Biochemist: The site features a loop proline, with several heavy-chain side chains modelled around it. It belongs to a DUF4222 domain-containing protein from Enterobacteriaceae, and the binder is an antibody Fv.

The target: MKKHSEDILDGYVIETQFRGEKSHPVCIHRVKFTNGKFALIRSVANGCFIPGTVLRREKPGWLMNNANINLLPFEYISEIESERRFQED

The starting design: VH: QVQLQQSGPRLVRPSQTLSLTCAISGDSITSRYIDWSWIRQSPSRGLEWLGRTLYSSYWFNDYAVSVKSRITVNPDTSRNQFTLQLNSVTPEDTALYYCARVTFLLGSIFVSVFDYWGQGTLVTVSS VL: QSALTQPASVSGSPGQSITISCTGTSSIVGRVFIVNWYQQHPDKAPKVLLYEVSKRPSGVSSRFSGSKSGNTASLTISGLQAEDQADYHCSSISQSTPFVFGGGTKLTVL

Structural biologist: Every structure and outcome here is a computed prediction, untested by experiment. H: and L: mark the binder's heavy and light chains, each numbered sequentially, while target residues have no prefix.

Biochemist: The first round pairs H:L54W with H:S108Q. H:Leu54 rests on that proline, Pro51, and H:Ser108 grazes Lys32. Explain what they do to binding.

Structural biologist: They impair predicted binding, and no reliable pose emerges. Tryptophan may be too bulky beside Pro51, but either substitution could be responsible.

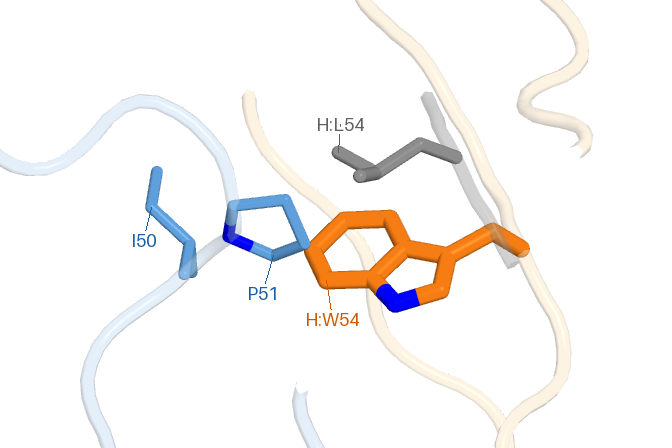
H:L54W beside Ile50 and Pro51, with the old side chain gray, the new one orange and target residues blue. The close-ups each come from a single predicted structure, whose polar contacts are dashed; some don't hold up in repeat predictions, and the text doesn't count them.

Biochemist: H:Tyr33 lies against Glu15 and hydrogen-bonds to Arg30, while L:Arg31 touches Asp10 and the like-charged Arg56. Judge H:Y33R with L:R31Y: does binding drop?

Structural biologist: Yes, it is predicted to drop, and the binder's placement becomes uncertain. Replacing Arg30's hydrogen-bond partner with another positive charge may outweigh any relief near Arg56.

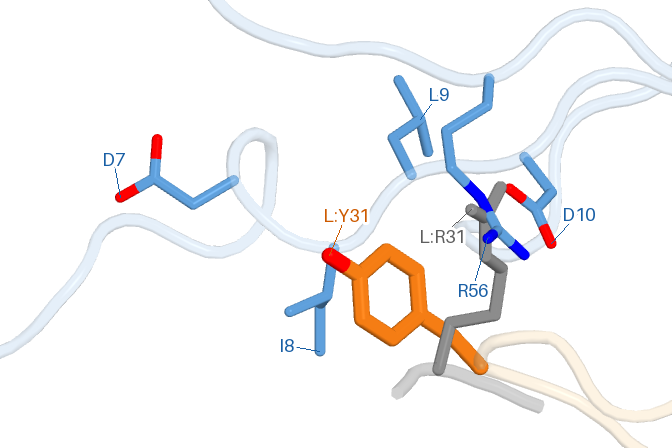
L:R31Y near Ile8, Asp10 and Arg56.

Biochemist: H:Arg52 hydrogen-bonds to the backbone of Pro51. What's the likely effect of H:R52W?

Structural biologist: Likely a loss in binding, with no dependable pose. Proline's backbone can only accept a hydrogen bond, and a rigid indole probably cannot deliver one where flexible arginine does.

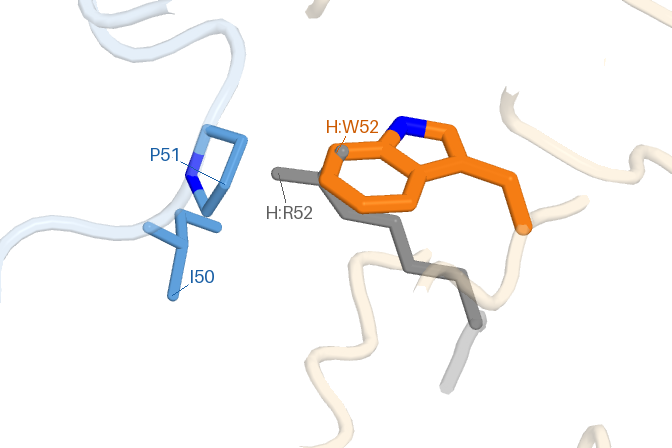
H:R52W beside Ile50 and Pro51.

Biochemist: H:Ser56 sits against Thr16 and bonds to its backbone, and L:Arg31 meets Asp10 and Arg56. Explain what H:S56I with L:R31H does.

Structural biologist: The pair impairs modelled binding and leaves the complex unresolved. Isoleucine has no hydroxyl to offer Thr16, a plausible cost, though histidine may contribute.

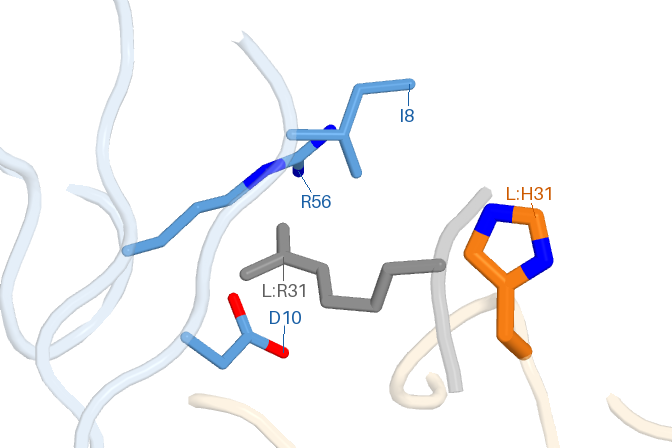
L:R31H laid onto the earlier design's pose, near Ile8, Asp10 and Arg56.

Biochemist: In CDR-H3, H:Phe104 leans on Pro51 and H:Phe110 on Tyr12. Judge H:F104Y with H:F110M: does binding drop?

Structural biologist: Yes, computed binding drops. Both substitutions are fairly conservative, and without a trustworthy pose the contacts offer no explanation.

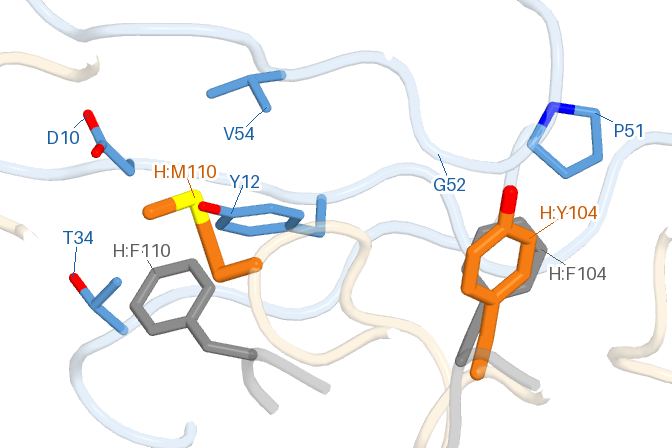
H:F104Y and H:F110M laid onto the earlier design's pose, near Tyr12, Pro51 and Gly52.

Biochemist: H:Arg32 forms salt bridges with Glu15 and Glu83, close to Arg30, and H:Ser56 holds the Thr16 backbone. What's the likely effect of H:R32K with H:S56G?

Structural biologist: Likely a loss, with no settled arrangement. Lysine keeps the charge but may bridge the glutamates less well, while glycine gives up the hydroxyl. Either could matter.

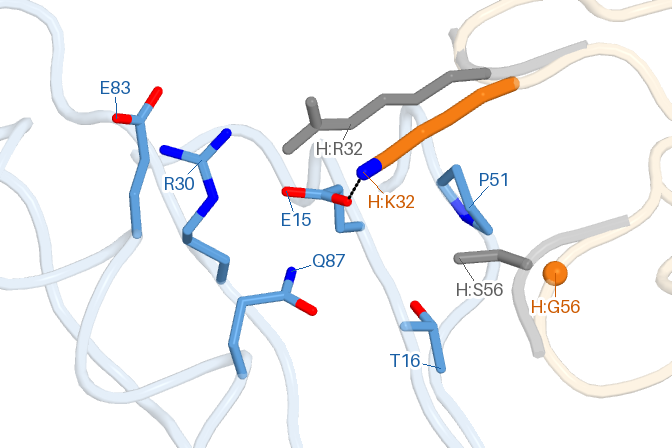
H:R32K and H:S56G near Glu15, Thr16, Arg30 and Glu83.

Biochemist: Back to H:Leu54 on Pro51 and H:Ser108 at the edge of Lys32. Explain what H:L54W does alongside H:S108D.

Structural biologist: It impairs predicted binding, and the pose is again unclear, although aspartate could complement Lys32. Suspicion falls on the recurring tryptophan, but both rounds also enlarge H:Ser108.

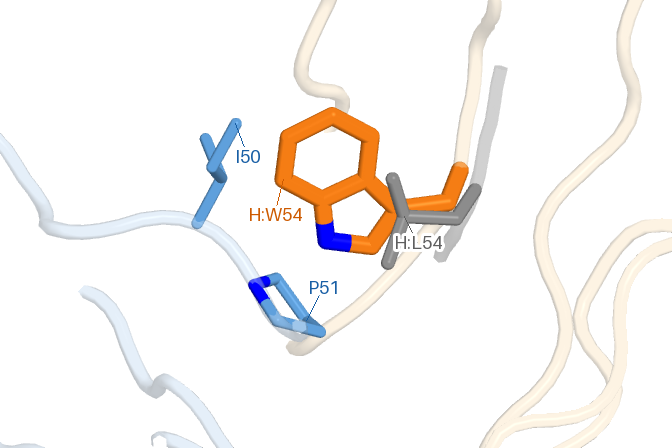
H:L54W with Ile50 and Pro51.

Biochemist: H:Phe104 contacts Pro51, and L:Arg31 contacts Asp10 and Arg56. Judge H:F104I with L:R31K: does binding drop?

Structural biologist: No, it holds about steady in the prediction, so neither is kept. H:Ile104 just brushes Ile14, and L:Lys31 meets Ile8. H:Leu106 also reaches Ile14, and the H:Gly107 backbone bonds to Lys32, perhaps offsetting the lost contacts.

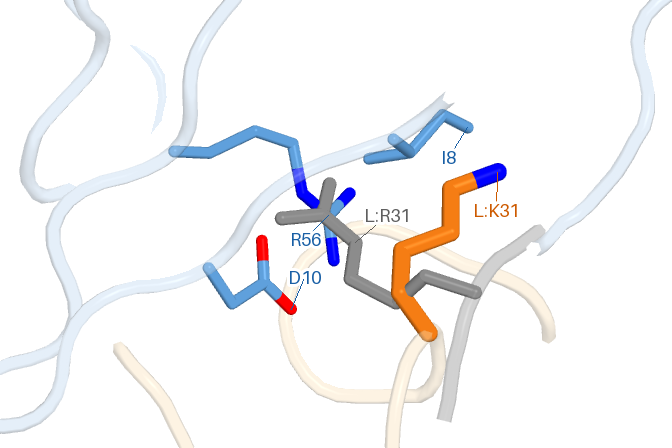
L:R31K near Ile8, Asp10 and Arg56.

Biochemist: With H:Ser56 bonded to Thr16 and H:Phe104 against Pro51, what's the likely effect of H:S56I plus H:F104N?

Structural biologist: Likely a loss, without a credible pose. Removing the hydroxyl, the aromatic packing or both could explain it. The starting design remains the current lead.

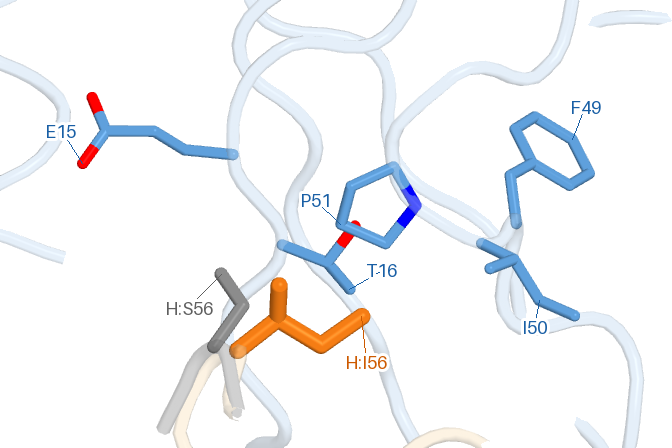
H:S56I laid onto the earlier design's pose, near Glu15, Thr16 and Pro51.

Biochemist: H:Ser108 scarcely reaches Lys32, and L:Gln95 in CDR-L3 lies against Val54 and Arg56. Explain what H:S108G with L:Q95L does.

Structural biologist: The pair greatly enhances predicted binding and becomes the current lead. The H:Gly108 backbone hydrogen-bonds to Lys32, while L:Leu95 rests on Arg56 and bonds backbone to backbone with Asn66. L:Ile34 gains Tyr12, though L:Arg31 leaves Arg56 and L:Val32 leaves Thr34. Glycine may let the loop turn toward Lys32, and leucine may suit Arg56's hydrocarbon stem, but their contributions cannot be separated.

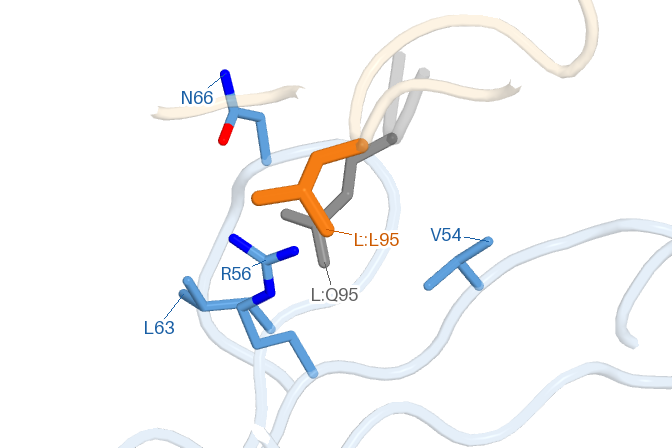
L:Q95L among Val54, Arg56, Leu63 and Asn66.

Biochemist: In this lead, H:Phe104 covers Pro51 and Gly52. Judge H:F104R: does binding drop?

Structural biologist: No, modelled binding climbs, and the substitution is carried forward. H:Arg104 stays against Pro51 and hydrogen-bonds to the Ile14 backbone. Elsewhere, H:Tyr33 gains Ile14, L:Ile93 gains Tyr12 and L:Arg31 returns to Arg56. Arginine probably works because its long stem preserves packing while its tip reaches a backbone carbonyl.

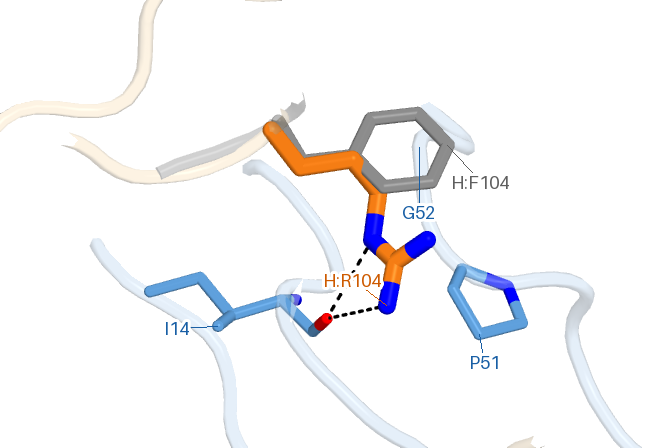
H:F104R near Ile14, Pro51 and Gly52.

Biochemist: H:Tyr58 now has no consistent target contact, while H:Phe110 touches Tyr12, Ile14 and Gly52. What's the likely effect of H:Y58Q with H:F110I?

Structural biologist: Likely a gain, so both join the current lead. H:Gln58 only skims Phe18, Cys27 and Cys48, and H:Ile110 fits against Tyr12 and Lys32. Tyr12 gains packing from H:Arg104 and a hydrogen bond from H:Ser112, but loses L:Ile34. L:Arg31 leaves Arg56, and L:Leu95 loses a backbone bond with Asn65. The smaller isoleucine may let CDR-H3 close around Tyr12, although glutamine could also help.

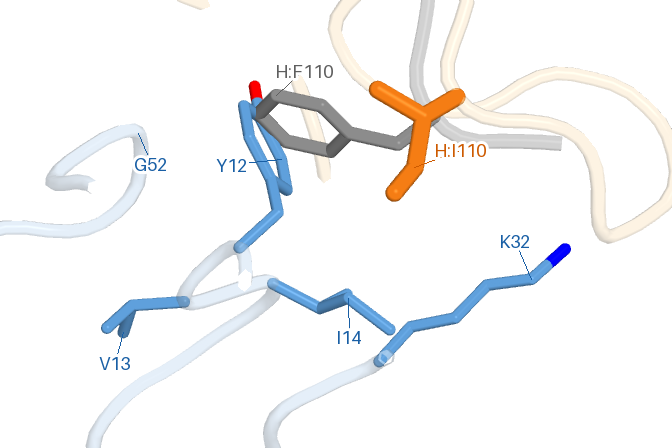
H:F110I near Tyr12, Ile14, Lys32 and Gly52.

Biochemist: H:Ser56 still bonds to the Thr16 backbone. Explain what H:S56K does on its own.

Structural biologist: It severely impairs predicted binding, leaving no convincing pose. Despite the nearby acidic Glu15, lysine is probably too long to reproduce serine's close backbone contact.

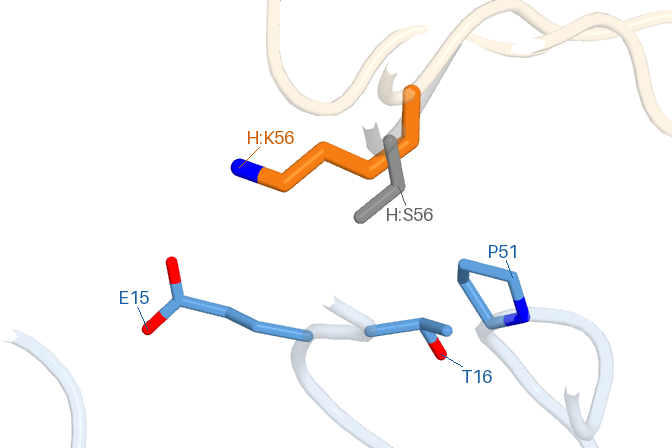
H:S56K near Glu15, Thr16 and Pro51.

Biochemist: H:Tyr33 lies on Ile14 and Glu15 and bonds to Arg30, while H:Ile110 meets Tyr12 and Lys32. Judge H:Y33R with H:I110N: does binding drop?

Structural biologist: Yes, computed binding drops sharply. H:Arg33 makes a salt bridge with Glu15 but sits near the positive Arg30, and H:Asn110 hardly reaches Tyr12. H:Asp62 loses Ile50, and the L:Ser26 backbone releases Arg56. Repulsion and poorer packing together may outweigh the salt bridge.

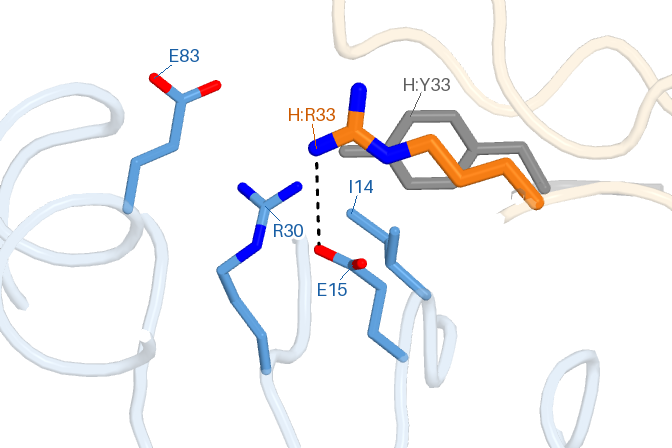
H:Y33R among Ile14, Glu15, Arg30 and Glu83.

Biochemist: Take H:Ser56 and its bond to Thr16 again. What's the likely effect of H:S56D?

Structural biologist: Likely no real change, so serine stays. H:Asp56 keeps the backbone bond and touches Pro51 and the like-charged Glu15. H:Tyr33 switches its hydrogen bond from Arg30 to Glu15, H:Arg32 is no longer close to Arg30, and H:Ser57 loses Gln17. Preserving the Thr16 bond with a short polar side chain may be what makes aspartate tolerable.

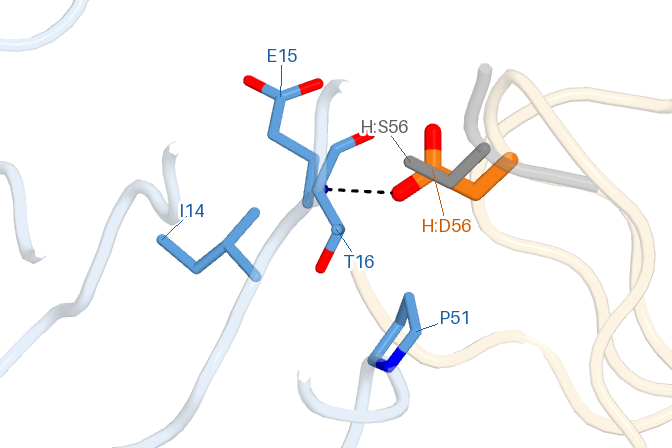
H:S56D near Ile14, Glu15, Thr16 and Pro51.

Biochemist: Which design ranks best overall?

Structural biologist: The one carrying H:Y58Q, H:F104R, H:S108G, H:F110I and L:Q95L. Its predicted binding is far better than the start's, and its interface is confidently modelled.

Its sequence: VH: QVQLQQSGPRLVRPSQTLSLTCAISGDSITSRYIDWSWIRQSPSRGLEWLGRTLYSSQWFNDYAVSVKSRITVNPDTSRNQFTLQLNSVTPEDTALYYCARVTRLLGGIIVSVFDYWGQGTLVTVSS VL: QSALTQPASVSGSPGQSITISCTGTSSIVGRVFIVNWYQQHPDKAPKVLLYEVSKRPSGVSSRFSGSKSGNTASLTISGLQAEDQADYHCSSISLSTPFVFGGGTKLTVL

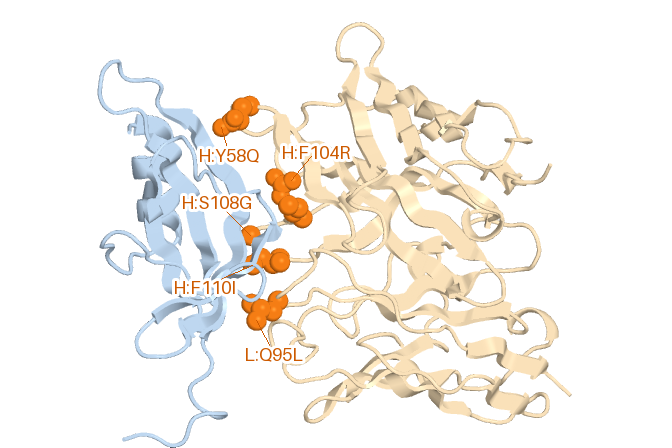
The whole final complex, with the target pale blue, the binder pale orange and side chains that differ from the start as orange spheres.

Biochemist: So what does this target want from a binder?

Structural biologist: The predictions favor hydrogen bonds to its exposed backbone: long arginines at H:52 and H:104 for Pro51 and Ile14, a short polar residue at H:56 for Thr16, and H:Ser57 for Phe18. Hydrophobic packing surrounds them, with H:Leu54 and H:Phe60 at Pro51 and H:Ile110 at Tyr12, while H:Arg32 and H:Tyr33 engage Glu15. They also favor glycine at H:108 near Lys32 together with leucine at L:95 against Val54 and Arg56, though these, like H:Ile110, rest on paired substitutions.

They argue against tryptophan at H:52 and lysine at H:56. Less certainly, they disfavor tryptophan at H:54, isoleucine or glycine at H:56, asparagine at H:110, and arginine at H:33, where reaching Glu15 also means approaching Arg30.